The target is the RCK N-terminal domain-containing protein from Sulfurospirillum.

Target sequence: MIIIGHPLIPFKPLYRVMKSEDIKKTKPNSTILIDIKNTKLLLFSKAQNINFALHVNSLKDACLANAIGAKYIIVDKFISKKVQHLATEYLFDSKILLQINSDHDIEKVAKKLIDGVIYKKSIL

Starting minibinder sequence: MRRGRGGTRRERRERRRERKRLQQAAADEFLRRLSRLYAEDPNAPDSEVDDLASALADKLEEIDQ

In silico complex, binder last:
């Protein structure tokens, strides 16, 4: 299980980015979090071979995110089971991350057999 | 009505691989059209971008069928 943002587990941070000029403020080879509707930044990230994550609120957007090559698809608890089932059935290359706030959520995620979790506070 | 769905394990793997290839091609075409849209008009309206995204979504749904 992938765990992003736990203090005892080394990881490269995710940077929330709204504009391409803000990418220079991120560490090299980091993954950026972009809004799926920010198509200029999406196109720039694809052209520059930048790893990106998308937060999605629907199964349709999860399919779109995987098809366009997101490294991570970040979901809330309300759709995480359905999105992970879809990802497993269709062999997504993208990994599904449940956004969590605290350690007590991890046991619930392990029972769901989801790809991983991301702590909301680890998104810079 | 669909016929011949299910099939052998080999046939199911081949369908999954073909579906993935078609999805990747559809996504690449969307990115090319998006790039062209902004090259022609850097301030292209959200409605034109939404139309391209909807076309991709429709294509992905078609491929899943």
């Amino acid at each position: 299980m992938i765990i992003i943002g736990h203090p005892l587990i080394p990881f490269k941070p995710l940077y929330r980015v709204m504009k391409s000029e803000d990418i220079k403020k991120t560490k090299p080879n980091s993954t950026i979090l972009i809004d799926i509707k920010n198509t200029k930044l999406l196109l720039f990230s694809k052209a520059q071979n930048i790893n990106f994550a998308l937060h999605v609120n629907s199964l349709k957007d999860a399919c779109l995110a995987n098809a366009i090559g997101a490294k991570y698809i970040i979901v809330d608890k309300f759709i995480s089971k359905k999105v992970q089932h879809l990802a497993t059935e269709y062999l997504f290359d993208s990994k599904i991350l449940l956004q969590i706030n605290s350690d007590h959520d991890i046991e619930k995620v392990a029972k769901k057999l989801i790809d991983g979790v991301i702590y909301k506070k680890s998104i810079l | 009505m669909r016929r011949g769905r299910g099939g052998t394990r080999r046939e199911r793997r081949e369908r999954r691989r073909e579906r993935k290839r078609l999805q990747q091609a559809a996504a690449d075409e969307f990115l090319r059209r998006l790039s062209r849209l902004y090259a022609e008009d850097p301030n292209a309206p959200d409605s034109e971008v939404d139309d391209l995204a909807s076309a991709l979504a429709d294509k992905l749904e078609e491929i899943d069928q």

Every structure here, and every gain, loss or tie, is computed rather than measured.

## Variant 1

Problem: The binder's Ser35 rests against target Leu43. Would p.Ser35Met make a stronger or a weaker candidate for binding?

Solution: Weaker, the prediction suggests, so the starting design stays. The variant cannot be placed reliably on the target; methionine may be too long for this spot.

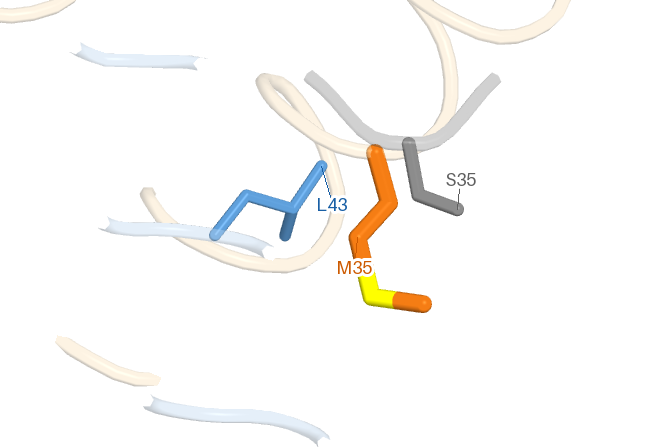
Close-up of p.Ser35Met, with the old side chain gray, the new one orange and target Leu43 blue. In every panel, a dashed line is a polar contact in that particular model; the description keeps to bonds found in a majority of the models.

## Variant 2

Problem: The binder's Ala39 has no stable contact with the target. Is p.Ala39Arg predicted to bind more strongly than the running best?

Solution: No, about equally, and it is not kept. Arginine finds no partner either, which probably explains the tie, although binder Leu31 loses touch with target Leu43.

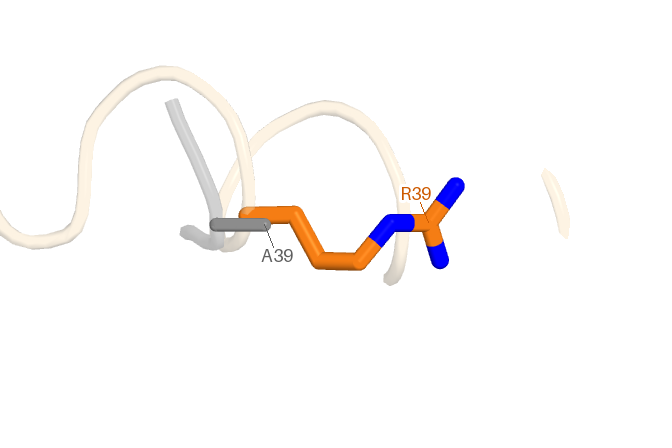
Close-up of p.Ala39Arg, with no target residue near enough to draw.

## Variant 3

Problem: Leu31, on the binder's first helix, touches target Leu43 and Lys46. Weaker or stronger: the binder with p.Leu31Phe?

Solution: Stronger, as modelled, and it becomes the running best. Phenylalanine keeps both contacts and adds target Ile68. Its broad ring likely covers more of this nonpolar patch.

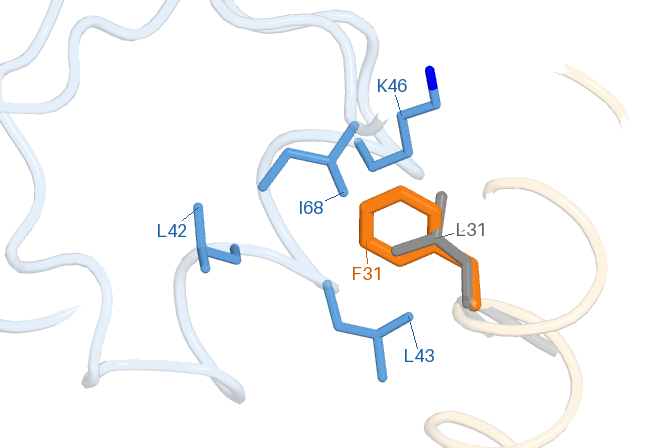
The p.Leu31Phe change with target Leu42, Leu43, Lys46 and Ile68.

## Variant 4

Problem: Ala53, on the binder's second helix, only grazes target Leu64. Would p.Ala53Leu be a stronger or a weaker candidate?

Solution: Stronger, by prediction, and the change is carried forward. Leucine reaches target Ile36, while binder Phe31 slips off target Leu43. A larger hydrophobic side chain plausibly fills space that alanine leaves empty.

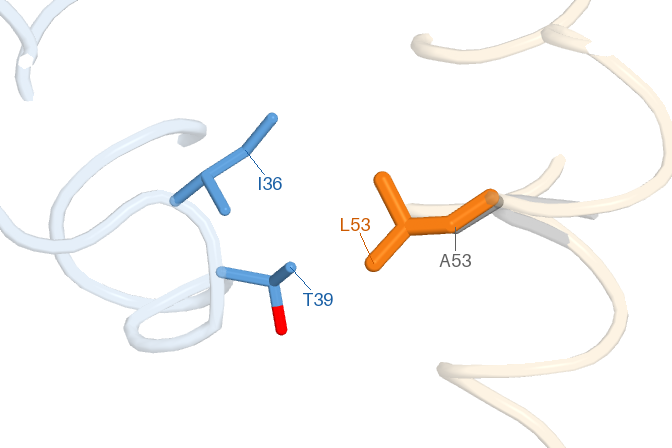
The p.Ala53Leu change with target Ile36 and Thr39.

## Variant 5

Problem: The binder's Phe31 now lies against target Leu42, Lys46 and Ile68. Is p.Phe31Met a stronger binder than the running best?

Solution: No, it is predicted to be weaker, so Phe31 stays. Methionine holds target Leu42 and Lys46 but misses Ile68, suggesting that a flexible chain fills the patch less well than a ring.

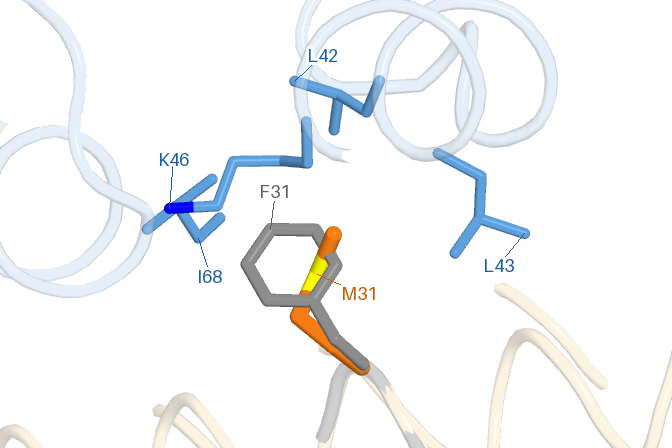
The p.Phe31Met change with target Leu42, Leu43, Lys46 and Ile68.

## Variant 6

Problem: Binder Phe31 still spans target Leu42, Lys46 and Ile68. Weaker or stronger: the binder with p.Phe31Gln?

Solution: Weaker, as computed, and it is dropped. Glutamine retains only target Lys46, and binder Tyr38 replaces Ser35 against target Leu43. A polar amide is probably a poor match for the leucine and isoleucine here.

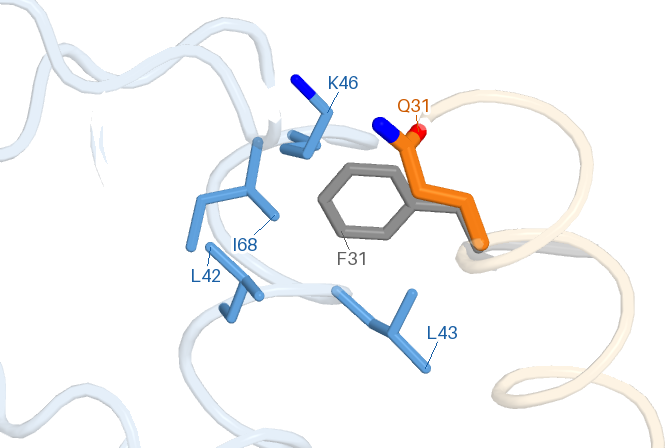
The p.Phe31Gln change with target Leu42, Leu43, Lys46 and Ile68.

## Variant 7

Problem: The binder's Arg16 leans on target Leu91. Would p.Arg16Tyr be a stronger or a weaker candidate?

Solution: Neither; predicted binding is similar, and Arg16 stays. Tyrosine also meets Leu91, so either side chain may supply enough nonpolar surface. Binder Phe31 regains target Leu43, while binder Ala27 and Leu53 lose target Ala67 and Ile36, respectively.

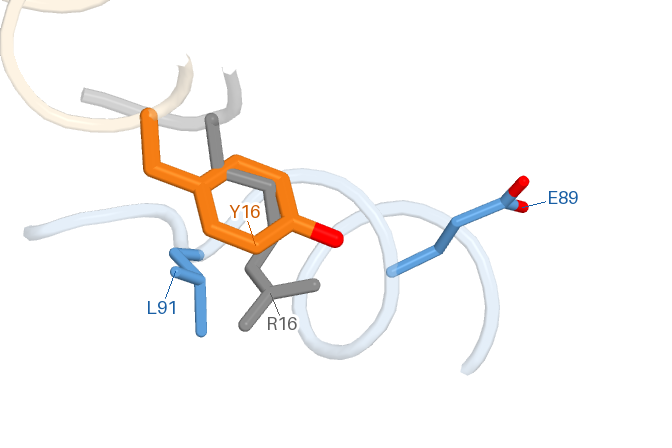
The p.Arg16Tyr change with target Glu89 and Leu91.

## Variant 8

Problem: The binder's Leu60 sits against target Leu64 and Ala67. Is p.Leu60Tyr a stronger binder than the running best?

Solution: No, it is predicted to be far weaker, and Leu60 remains. No dependable bound arrangement emerges, so there are no new contacts to inspect. Tyrosine's bulky ring and polar hydroxyl may not fit where leucine nestles against the target helix.

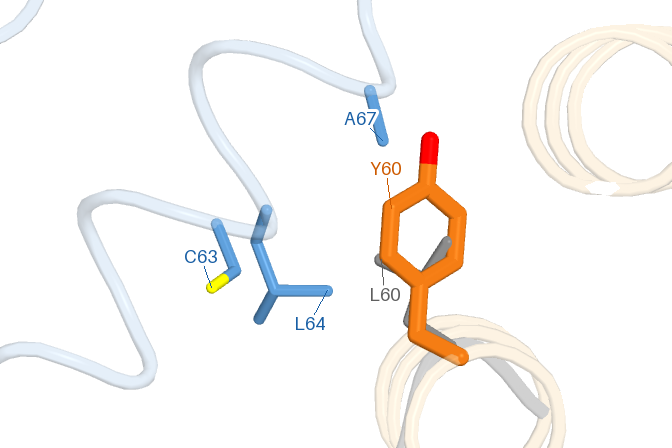
The p.Leu60Tyr change with target Cys63, Leu64 and Ala67.

## Variant 9

Problem: The binder's Leu53 contacts target Ile36. Weaker or stronger: the binder with p.Leu53Val?

Solution: Neither, as modelled, so Leu53 stays. Valine merely brushes target Thr39 and Leu64. Binder Phe31 trades target Leu42 for Leu43, and binder Tyr38 stops packing against target Thr39. The Ile36 contact thus seems dispensable; a hydrophobic group larger than alanine may suffice.

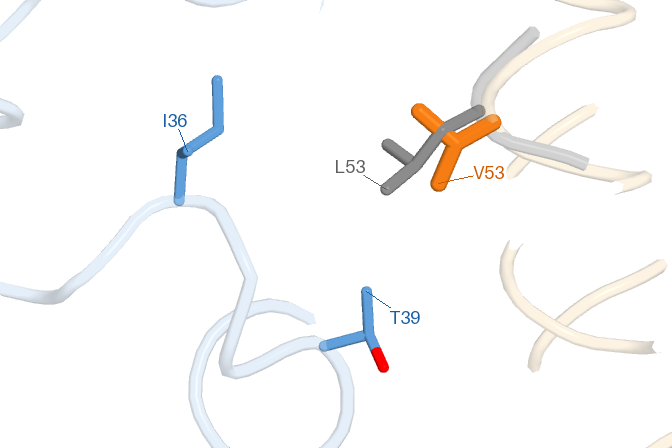
The p.Leu53Val change with target Ile36 and Thr39.

## Variant 10

Problem: The binder's Ala57 touches target Leu64. Would p.Ala57Leu be a stronger or a weaker candidate?

Solution: Neither; it is computed to be about equivalent and is set aside. Leucine adds target Lys60, but binder Phe30, Tyr38 and Leu53 lose their packing with target Ile68, Thr39 and Ile36, respectively. The gain and losses may cancel.

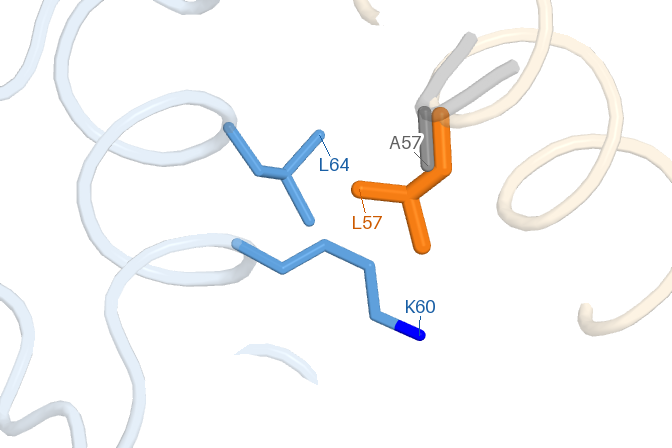
The p.Ala57Leu change with target Lys60 and Leu64.

## Variant 11

Problem: The binder's Leu34 covers target Thr39 and Leu43. Is p.Leu34Ser a stronger binder than the running best?

Solution: No, weaker in the prediction, so Leu34 is retained. Serine touches only Leu43, and binder Tyr38 loses its hydrogen bond to target Thr39. Binder Phe31 leaves target Leu42 and, with Tyr38, replaces Ser35 against target Leu43. Leucine's nonpolar bulk probably helps keep these neighbours seated.

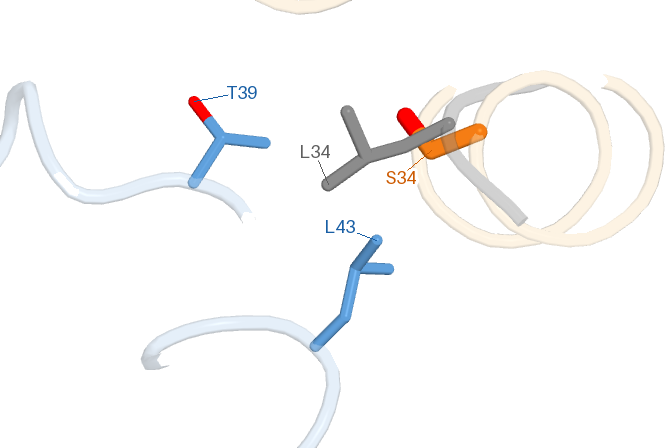
The p.Leu34Ser change with target Thr39 and Leu43.

## Variant 12

Problem: The binder's Asp64 rests on target Tyr90. Weaker or stronger: the binder with p.Asp64Met?

Solution: Stronger, by prediction, making this the running best. Methionine lies against target Cys63, Leu86 and Tyr90, with a backbone hydrogen bond to Tyr90, and binder Leu60 also gains target Cys63. This largely nonpolar site likely suits an uncharged chain better than a carboxylate, which is costly to take out of water.

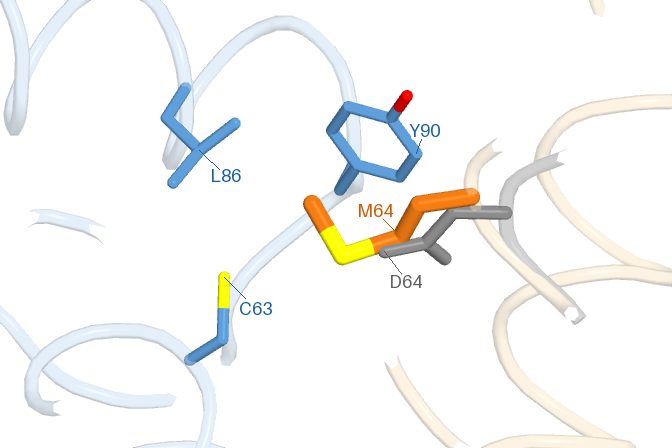
The p.Asp64Met change with target Cys63, Leu86 and Tyr90.

## Variant 13

Problem: The binder's Ser35 adjoins target Leu43. Would p.Ser35Ala be a stronger or a weaker candidate?

Solution: Neither; expected binding is much the same, and Ser35 stays. Alanine keeps the contact, though binder Leu60 loses target Cys63. Together with p.Ser35Met, this suggests that small size matters more here than the hydroxyl.

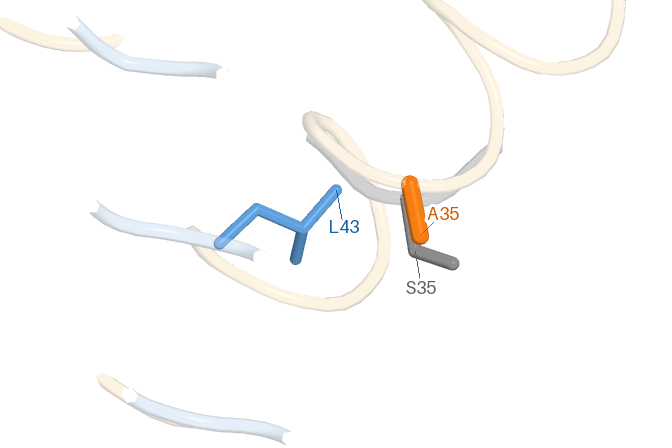
The p.Ser35Ala change with target Leu43.

## Variant 14

Problem: The binder's Ala25 makes no lasting target contact. Is p.Ala25Glu a stronger binder than the running best?

Solution: No, roughly equivalent as modelled, and it is not adopted. Glutamate also has no steady partner, so its charge presumably stays in water.

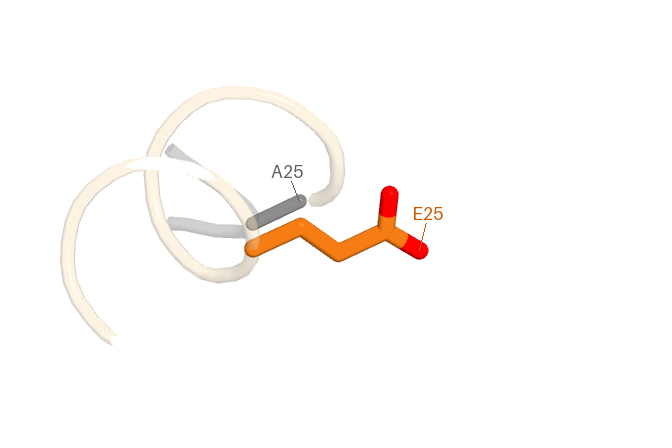
Close-up of p.Ala25Glu, with no target residue near enough to draw.

## Variant 15

Problem: The binder's Asp50 forms a salt bridge with target Lys37. Weaker or stronger: the binder with p.Asp50Gln?

Solution: Neither, by prediction, so Asp50 remains. Neutral glutamine gives up the bridge and only skims Lys37. The charge pair may contribute little, as is common when water competes for both partners.

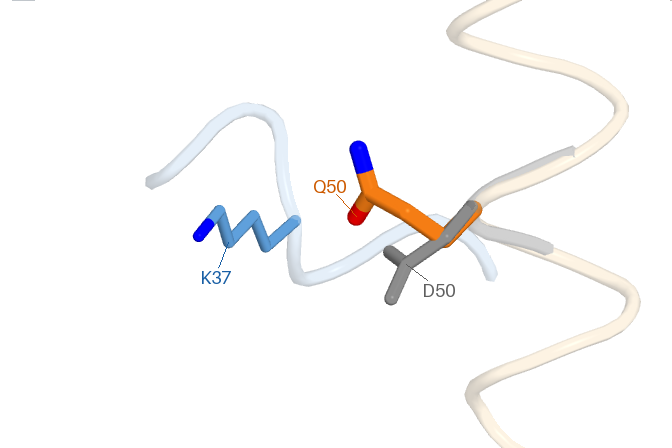
The p.Asp50Gln change with target Lys37.

## Variant 16

Problem: The binder's Arg16 lies against target Leu91. Would p.Arg16Ile be a stronger or a weaker candidate?

Solution: Neither; computed binding is about equal, and Arg16 is kept. Isoleucine preserves the contact, and binder Phe31 picks up target Leu43. As with tyrosine, the result suggests that this position needs no positive charge.

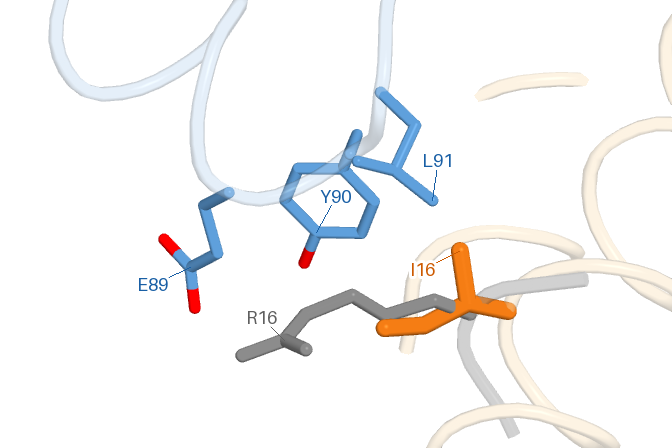
The p.Arg16Ile change with target Glu89, Tyr90 and Leu91.

## What the target wants

The overall best design is p.Leu31Phe/p.Ala53Leu/p.Asp64Met. It is predicted to bind far better than the starting design, and its interface is modelled with confidence.

Final sequence: MRRGRGGTRRERRERRRERKRLQQAAADEFFRRLSRLYAEDPNAPDSEVDDLLSALADKLEEIMQ

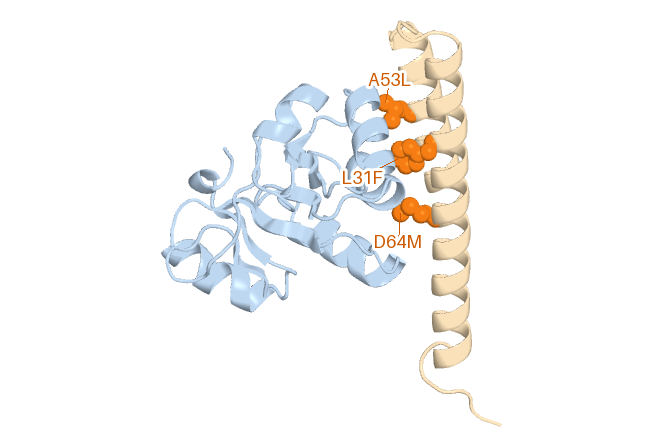
The final complex, with the target pale blue, the binder pale orange and the side chains of p.Leu31Phe/p.Ala53Leu/p.Asp64Met as orange spheres.

The predictions favor two helices presenting hydrophobic side chains sized to their sites. On the binder's first helix, they favor an aromatic ring at position 31, facing target Leu42, Lys46 and Ile68, and leucine at 34, over target Thr39 and Leu43, with a small residue beside it at 35. On the second, they favor leucine or valine at 53, leucine at 60 against target Cys63, Leu64 and Ala67, and methionine at 64 among target Cys63, Leu86 and Tyr90.

Binder positions 16, 25, 39, 50 and 57 tolerate the changes tried without gaining from them. The salt bridge from binder Lys20 to target Asp93 and the hydrogen bond from binder Tyr38 to target Thr39 appear in the final model, but no variant isolates their value. The predictions argue against methionine or glutamine at binder position 31, serine at 34, methionine at 35 and, above all, a bulky tyrosine at 60.